The target is the molybdopterin synthase sulfur carrier subunit from Acidobacteriota.

Target sequence: MKVNVLFFGATADLVGSRAFETSLPETSVAADVISLLRAKYPNLRDRKLLVAVNEQYVGENTRLSNGDQLAVFTPVSGG

Starting antibody Fv, numbered sequentially along each chain: VH: EVKLQESGGGLVQPGGSMKLSCVASGFTLIVTGMSWVRQSPEKGLEWVAEILLDEEGDATHYAESVKGKFIISRDDSKSRLYLQMNSLRAEDTGIYYCVLETLKSFGFDYWGQGTSVTVSS VL: DIQLTQSPAFMAASPGEKVTITCSVSSSINTALLHWYQQKSETSPKPWIYGASKLASGVPVRFSGSGSGTSYSLTISSMEAEDAATYYCQQVSVSQITFGGGTKLEIK

Computed backbone of the complex, before any changes:
């Protein structure tokens, strides 16, 4: 399946991109994406990463679907 | 109901300085970035600066045309965004909008009404 | 630098007419990073289309967006008077955010 990872907040600066498309096994969960990103982008390895799907926070064990857009960001201050 | 209110615009002489403010309220959503966008008849819409949020340190970026002259900043406790504008020129004239970035697809999701800046002798 | 060129700069359409506005991007970008805004006289821009094809909340279904790589378009299947406005495309890369020059659409 294909998913779009969208980097929000300062995560975009750490990665050097706002978007990353990837192919994953059909049984993949949000944690699998986080592991992939930490392997691909060294600047993410020591950061807390939060994930949202359709503007809602999701847990690490949340199943992904083909065409999902995953928002990835670090905790933000203020608000 | 997210509300954005810009202030601080007005008339300024070339070479002068001005500080714009934006107060944001009504948040129940995650704000991941904030920007200033300006508009003039000659140039249309032009992104000026952004601040990308992170509790360990925000990242700032500037359009090349304002780099070294403008400083974007924010105050978490007051939900405020600022734009310090220095060494102003006539080409900096326009309506300046405060903009929020949220978890919707990277668009500039919420816009203020704008504050007018005129740089003229 | 990534530049966006909109075409046409100005157009008029009769009620019911199909309208197509284009946005050419100087280098290929991810479709998730291309957005459209509608602006009416004396108001701030409104989000209109996200990620090339996703309609913002409240946008009539007669609007659609399409494209990939360097070529994107906004289409109105049947022009209505309330659609008269200026439309801007935007790209959002890291540290470089640019708008097209706008397309002013009037009703005949």
């Amino acid at each position: 399946m294909k998913v779009n990872v969208l980097f929000f907040g300062a995560t975009a600066d750490l990665v050097g991109s706002r978007a990353f498309e990837t192919s994953l096994p059909e049984t993949s969960v949000a944690a699998d994406v986080i592991s992939l990103l930490r392997a691909k982008y060294p600047n993410l390895r020591d950061r807390k990463l939060l994930v949202a799907v359709n503007e809602q926070y999701v847990g690490e064990n949340t199943r992904l679907s083909n065409g999902d857009q995953l928002a990835v960001f670090t905790p933000v201050s203020g608000g | 109901e997210v509300k954005l209110q810009e202030s601080g615009g007005g008339l300024v002489q070339p070479g002068g300085s001005m500080k714009l403010s934006c107060v944001a309220s009504g948040f129940t959503l995650i704000v991941t970035g904030m920007s200033w966008v300006r508009q003039s008849p000659e140039k249309g819409l032009e992104w000026v600066a952004e601040i990308l949020l992170d509790e360990e340190g925000d990242a700032t970026h500037y359009a090349e045309s304002v780099k070294g002259k403008f400083i974007i900043s924010r105050d978490d406790s007051k939900s405020r965004l600022y734009l310090q504008m220095n060494s102003l020129r006539a080409e900096d004239t326009g309506i300046y909008y405060c903009v929020l970035e949220t978890l919707k697809s990277f668009g500039f999701d919420y816009w203020g009404q704008g504050t007018s800046v005129t740089v003229s002798s | 630098d990534i530049q966006l060129t909109q075409s046409p700069a100005f157009m008029a359409a009769s009620p019911g007419e199909k309208v197509t506005i284009t946005c050419s991007v100087s280098s290929s970008i991810n479709t998730a990073l291309l957005h459209w805004y509608q602006q009416k006289s004396e108001t701030s821009p409104k989000p209109w289309i996200y990620g090339a094809s996703k309609l913002a909340s409240g946008v009539p279904v007669r609007f659609s967006g399409s494209g990939s790589g360097t070529s994107y378009s906004l289409t109105i299947s049947s022009m209505e008077a309330e659609d008269a406005a200026t439309y801007y495309c935007q790209q959002v890369s890291v540290s470089q955010i640019t708008f097209g020059g706008g397309t002013k659409l009037e009703i005949k």

Every structure and every effect on binding described here is a model's prediction, not a measurement.

The first step makes the replacement VH L103V in CDR-H3, where the leucine rests against target F8, E55 and F73. Predicted binding is essentially unchanged. Valine keeps those neighbors and adds target A71, so a smaller hydrophobic group seems adequate in this setting. Only improvements are carried forward, and the starting Fv remains the working design.

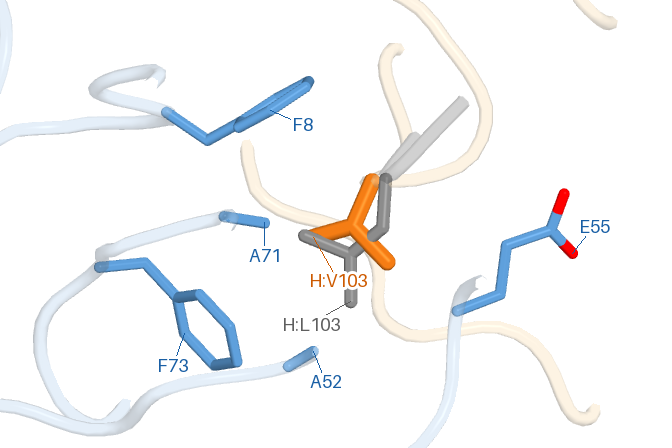
VH L103V near target F8, E55, A71 and F73, with the old side chain gray, the new one orange and target residues blue. The close-ups each come from a single predicted structure, whose polar contacts are dashed; the text counts only contacts that most of the models share.

VH D54L replaces a CDR-H2 aspartate that lies against target A10, forms a salt bridge with R47 and hydrogen-bonds to T74. Predicted binding is weaker, and the aspartate stays. The variant cannot be placed reliably on the target, so its contacts are unknown. Leucine can supply neither polar interaction, which probably accounts for the loss.

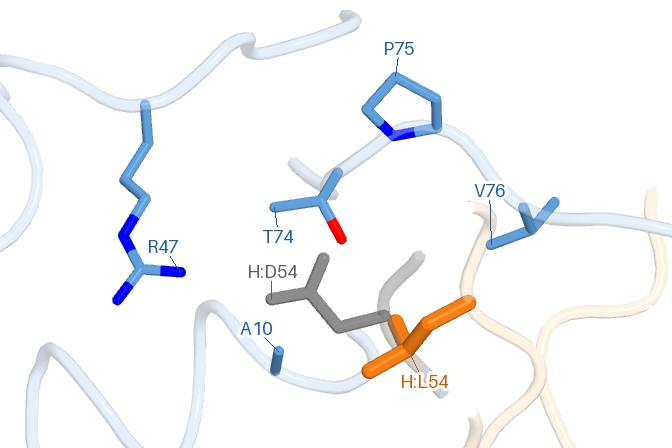
VH D54L beside target A10, R47 and T74.

The next step pairs VH L103Y with VH F106M. The leucine touches target F8, E55 and F73, and the phenylalanine meets target L6, F7, F8 and R18. The pair comes out about level in the prediction. Tyrosine contacts target A52 and F73, methionine keeps the phenylalanine's partners, and VL K54 gains a salt bridge to target E55. CDR-H3 apparently accommodates several packing arrangements.

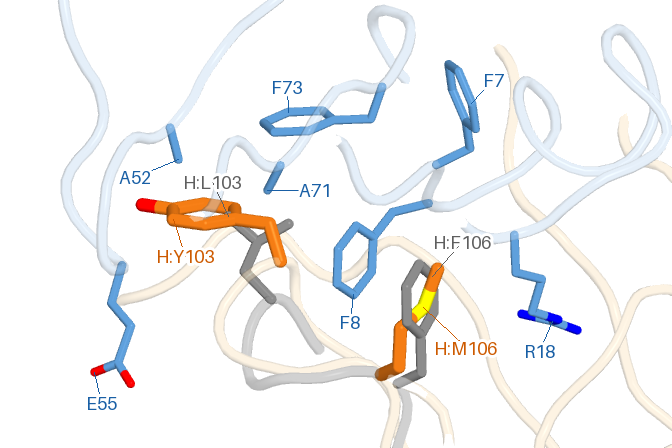
VH L103Y and F106M with target F7, F8, R18, A52, E55 and F73.

VH L53F comes with VH F108M. The CDR-H2 leucine touches target V76 and shares a backbone hydrogen bond with A10, whereas VH F108 has no consistent partner on the target. There is no clear predicted gain or loss. VH F53 preserves both interactions and M108 makes no lasting contact, suggesting that the larger ring adds little beside target V76.

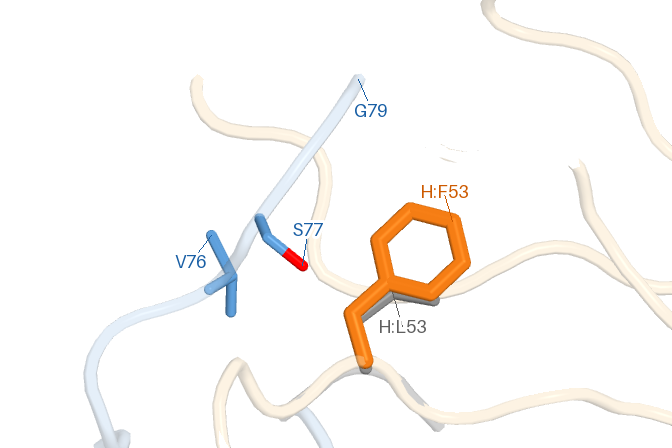
VH L53F near target V76, S77 and G79.

VH L52T and VH G57R alter a leucine lying against target G9 and a glycine that grazes target A10. Predicted binding stays much the same. Threonine keeps the G9 contact and hydrogen-bonds to target D13, while arginine finds no steady partner. Losses nearby, including the salt bridge from VH E56 to target R47, may offset the new bond.

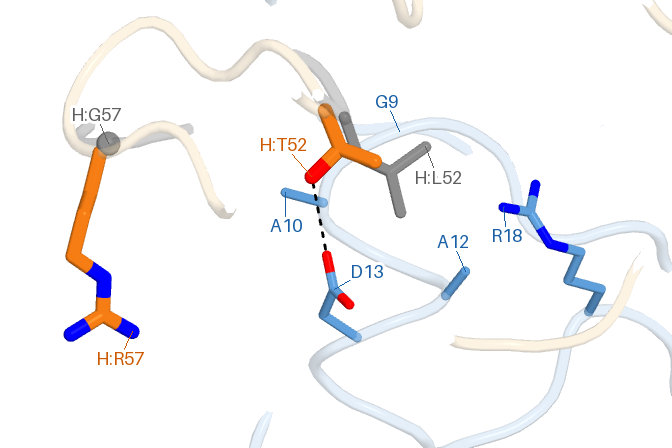
VH L52T and G57R around target G9, A10 and D13.

VH L53W and VH F106Y enlarge the leucine beside target A10 and V76 and the phenylalanine on target L6, F7, F8 and R18. Predicted binding holds steady. Tryptophan still touches V76 but loses the backbone bond to A10, and tyrosine retains only L6 and F8. The missing contacts appear dispensable, although a new one between VH L103 and target A71 may compensate.

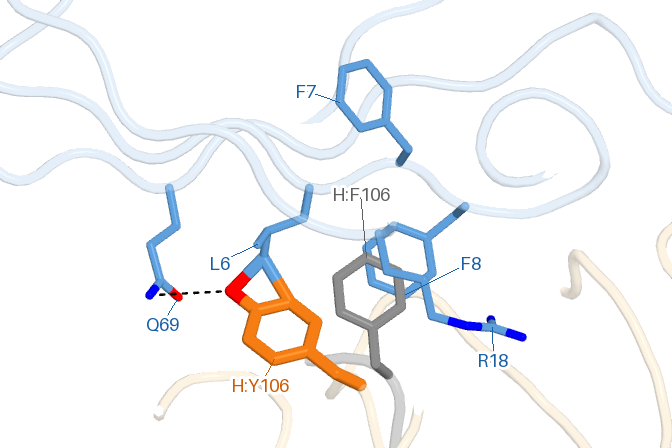
VH F106Y with target L6, F7, F8 and R18.

In CDR-L3, VL V94S replaces a valine nestled among target A12, G16, S17 and R18. The variant comes out neither ahead nor behind in the prediction. Serine only brushes R18, and VL S93 loses its backbone hydrogen bond to that arginine. The valine's packing evidently matters less than its extent suggests.

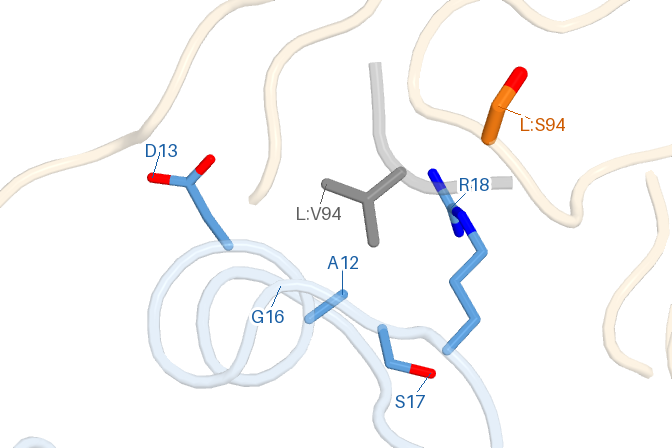
VL V94S beside target A12, G16, S17 and R18.

VH I30V, at a CDR-H1 isoleucine touching target Y57 and F73, is combined with VH D54Q, at the aspartate engaging target A10, R47 and T74. The result is a predicted loss, and neither is kept. No dependable arrangement of the complex emerges. The two effects cannot be separated, but glutamine, like leucine earlier, removes the charge facing R47, making it the likelier cause.

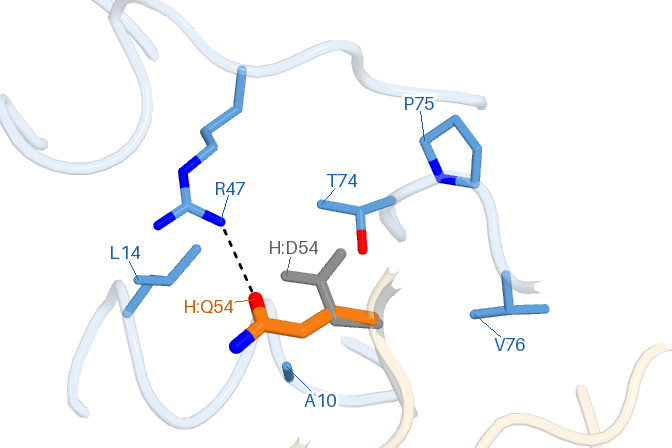
VH D54Q near target A10, R47 and T74.

VH K104R exchanges one basic residue for another where CDR-H3 touches target E55. Predicted binding is effectively unaltered. Arginine keeps the contact and adds a salt bridge, whose benefit may be cancelled by the cost of taking water away from both charges.

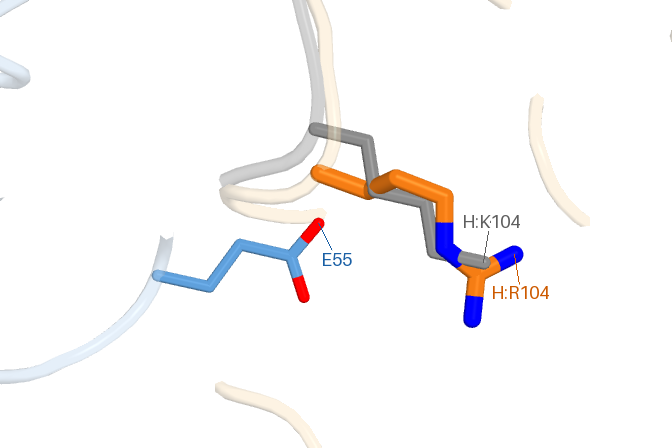
VH K104R opposite target E55.

VH L52M puts a more flexible side chain in place of the leucine against target G9. This leaves predicted binding about where it was. Methionine makes the same contact, as might be expected from its similar size and hydrophobicity, though VH H61 no longer packs against target D13.

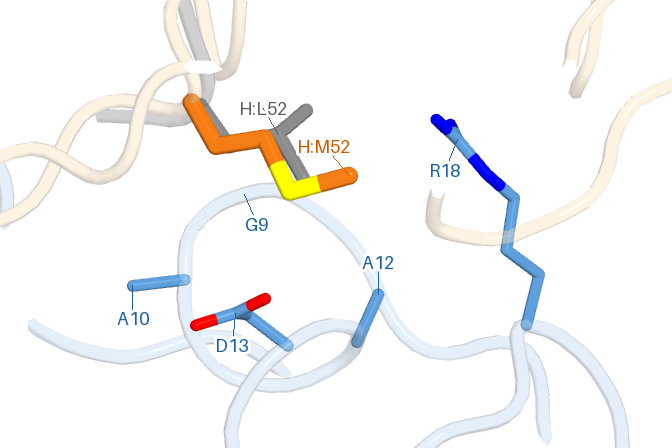
VH L52M near target G9, A10 and D13.

VH I30P and VH L53I change the isoleucine on target Y57 and F73 and the leucine beside target A10 and V76. The prediction puts the variant level with the working design, still the starting Fv. Proline keeps only Y57, while the new isoleucine preserves both of the leucine's interactions. Contact with target F73 from VH position 30 seems optional.

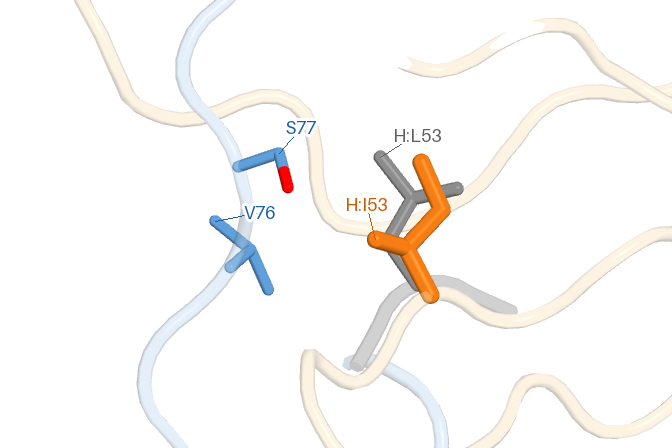
VH L53I beside target V76 and S77.

VH F106P removes the aromatic ring that spans target L6, F7, F8 and R18. Predicted binding is improved, and this variant becomes the working design. Proline packs only against L6, so the contacts do not explain the gain. It may restrict CDR-H3 to a favorable backbone shape, which methionine and tyrosine would not do.

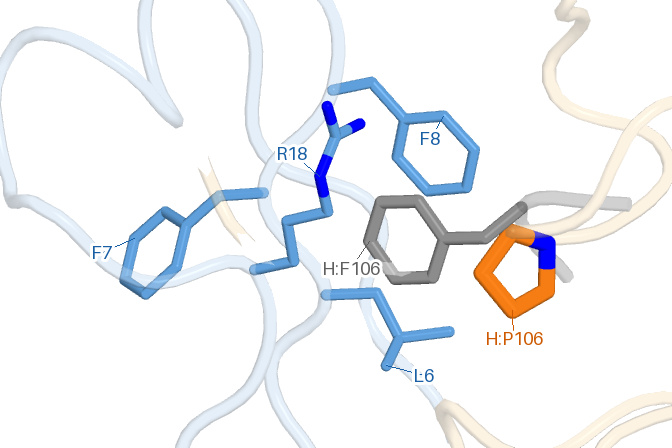
VH F106P with target L6, F7, F8 and R18.

On this background, VH I30T puts a hydroxyl where isoleucine meets target Y57 and F73. Predicted binding is about the same, and isoleucine is retained. Threonine gives up the packing for a hydrogen bond to Y57, apparently an even trade.

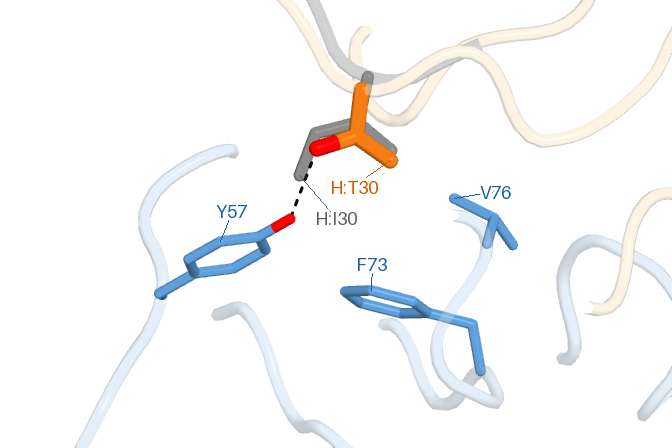
VH I30T near target Y57, F73 and V76.

VH L29N replaces a CDR-H1 leucine that only skims target E55. With no appreciable change in predicted binding, the working design stands. Asparagine has no regular contact with the target, consistent with a position at the margin of the interface.

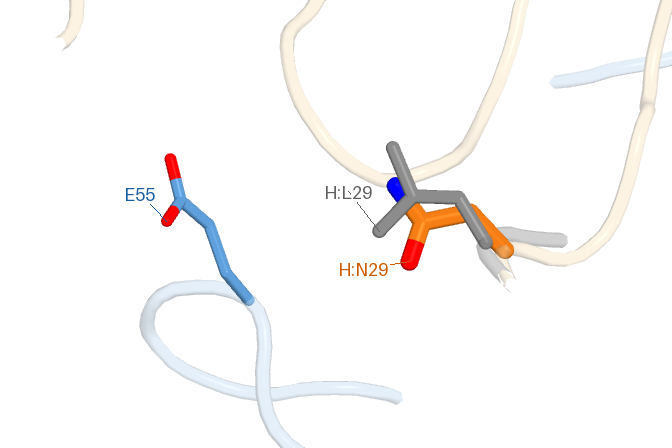
VH L29N and target E55.

VH T32K and VH S105E introduce charges at a threonine resting on target F8 and a serine just within reach of the same ring. Predicted binding is sharply reduced, and both are discarded. Lysine lies against target F8, F73 and V76, while glutamate only grazes F8. Burying a charge among nonpolar groups is a plausible penalty, although either replacement could be responsible.

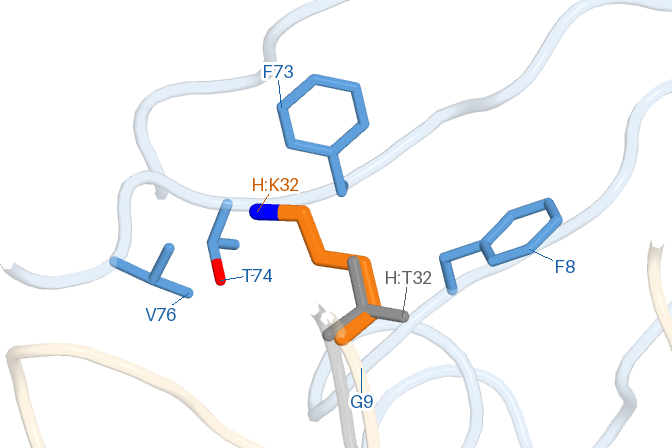
VH T32K among target F8, F73 and V76.

VH L52F and VH S105F place rings at the leucine on target G9 and the serine at the edge of target F8. The pair comes out ahead in the prediction and joins VH P106 in the working design. VH F52 covers target G9 and D13, whereas F105 makes only glancing contact with F8. Some interactions disappear, including the backbone bond from VH L53 to target A10 and the contact of VH P106 with target L6. Broader packing by F52 may help, but neither replacement is tested alone.

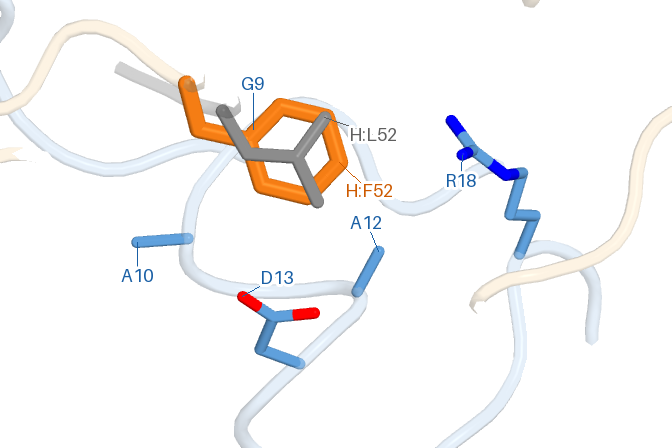
VH L52F beside target G9, A10 and D13.

VH L103V is now tried in this working design, where the leucine touches target F8 and F73. Predicted binding is weaker, so leucine stays. Valine keeps both contacts and again adds target A71, while VL N30 loses target A19. The local contacts do not explain why a previously neutral replacement now costs something. The neighboring VH F105 and P106 may leave the loop less able to adjust to a shorter, β-branched side chain.

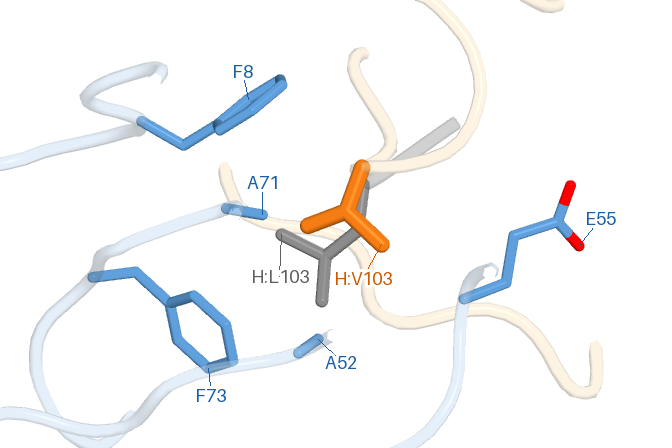
VH L103V with target F8, A71 and F73.

The best design overall carries VH L52F, S105F and F106P. Its predicted binding is much stronger than that of the starting Fv, and its interface is modelled with moderate confidence.

Final design: VH: EVKLQESGGGLVQPGGSMKLSCVASGFTLIVTGMSWVRQSPEKGLEWVAEIFLDEEGDATHYAESVKGKFIISRDDSKSRLYLQMNSLRAEDTGIYYCVLETLKFPGFDYWGQGTSVTVSS VL: DIQLTQSPAFMAASPGEKVTITCSVSSSINTALLHWYQQKSETSPKPWIYGASKLASGVPVRFSGSGSGTSYSLTISSMEAEDAATYYCQQVSVSQITFGGGTKLEIK

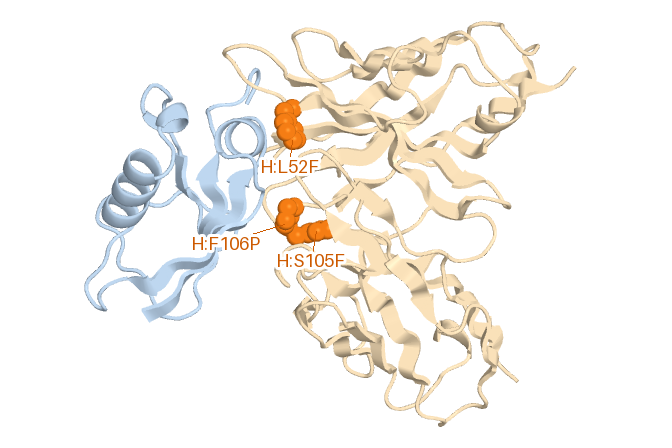
The final complex, with the target pale blue, the binder pale orange and side chains that differ from the start as orange spheres.

Against this target, the predictions favor acidic side chains facing its arginines and uncharged packing over its aromatic patch. The best-supported polar anchor is VH D54, which engages target R47 and T74. VH E56 also pairs with R47, and VH E50 and E101 pair with target R18, which VL L33, V92 and S93 help surround, although none of these positions is varied.

Around target F8 and F73, the preferred arrangement is a small neutral threonine at VH 32, leucine at VH 103 and proline at VH 106. Phenylalanines at VH 52 and 105 are favored as a pair, the former lying over target G9 and D13. VH 29, 30, 53 and 104 and VL 94 tolerate alternatives without predicted benefit.

The predictions argue against removing the carboxylate at VH 54, introducing charges at VH 32 and 105 together, or shortening VH L103 to valine once F52, F105 and P106 are in place. An extra hydrogen bond, salt bridge or packing contact does not by itself ensure stronger predicted binding.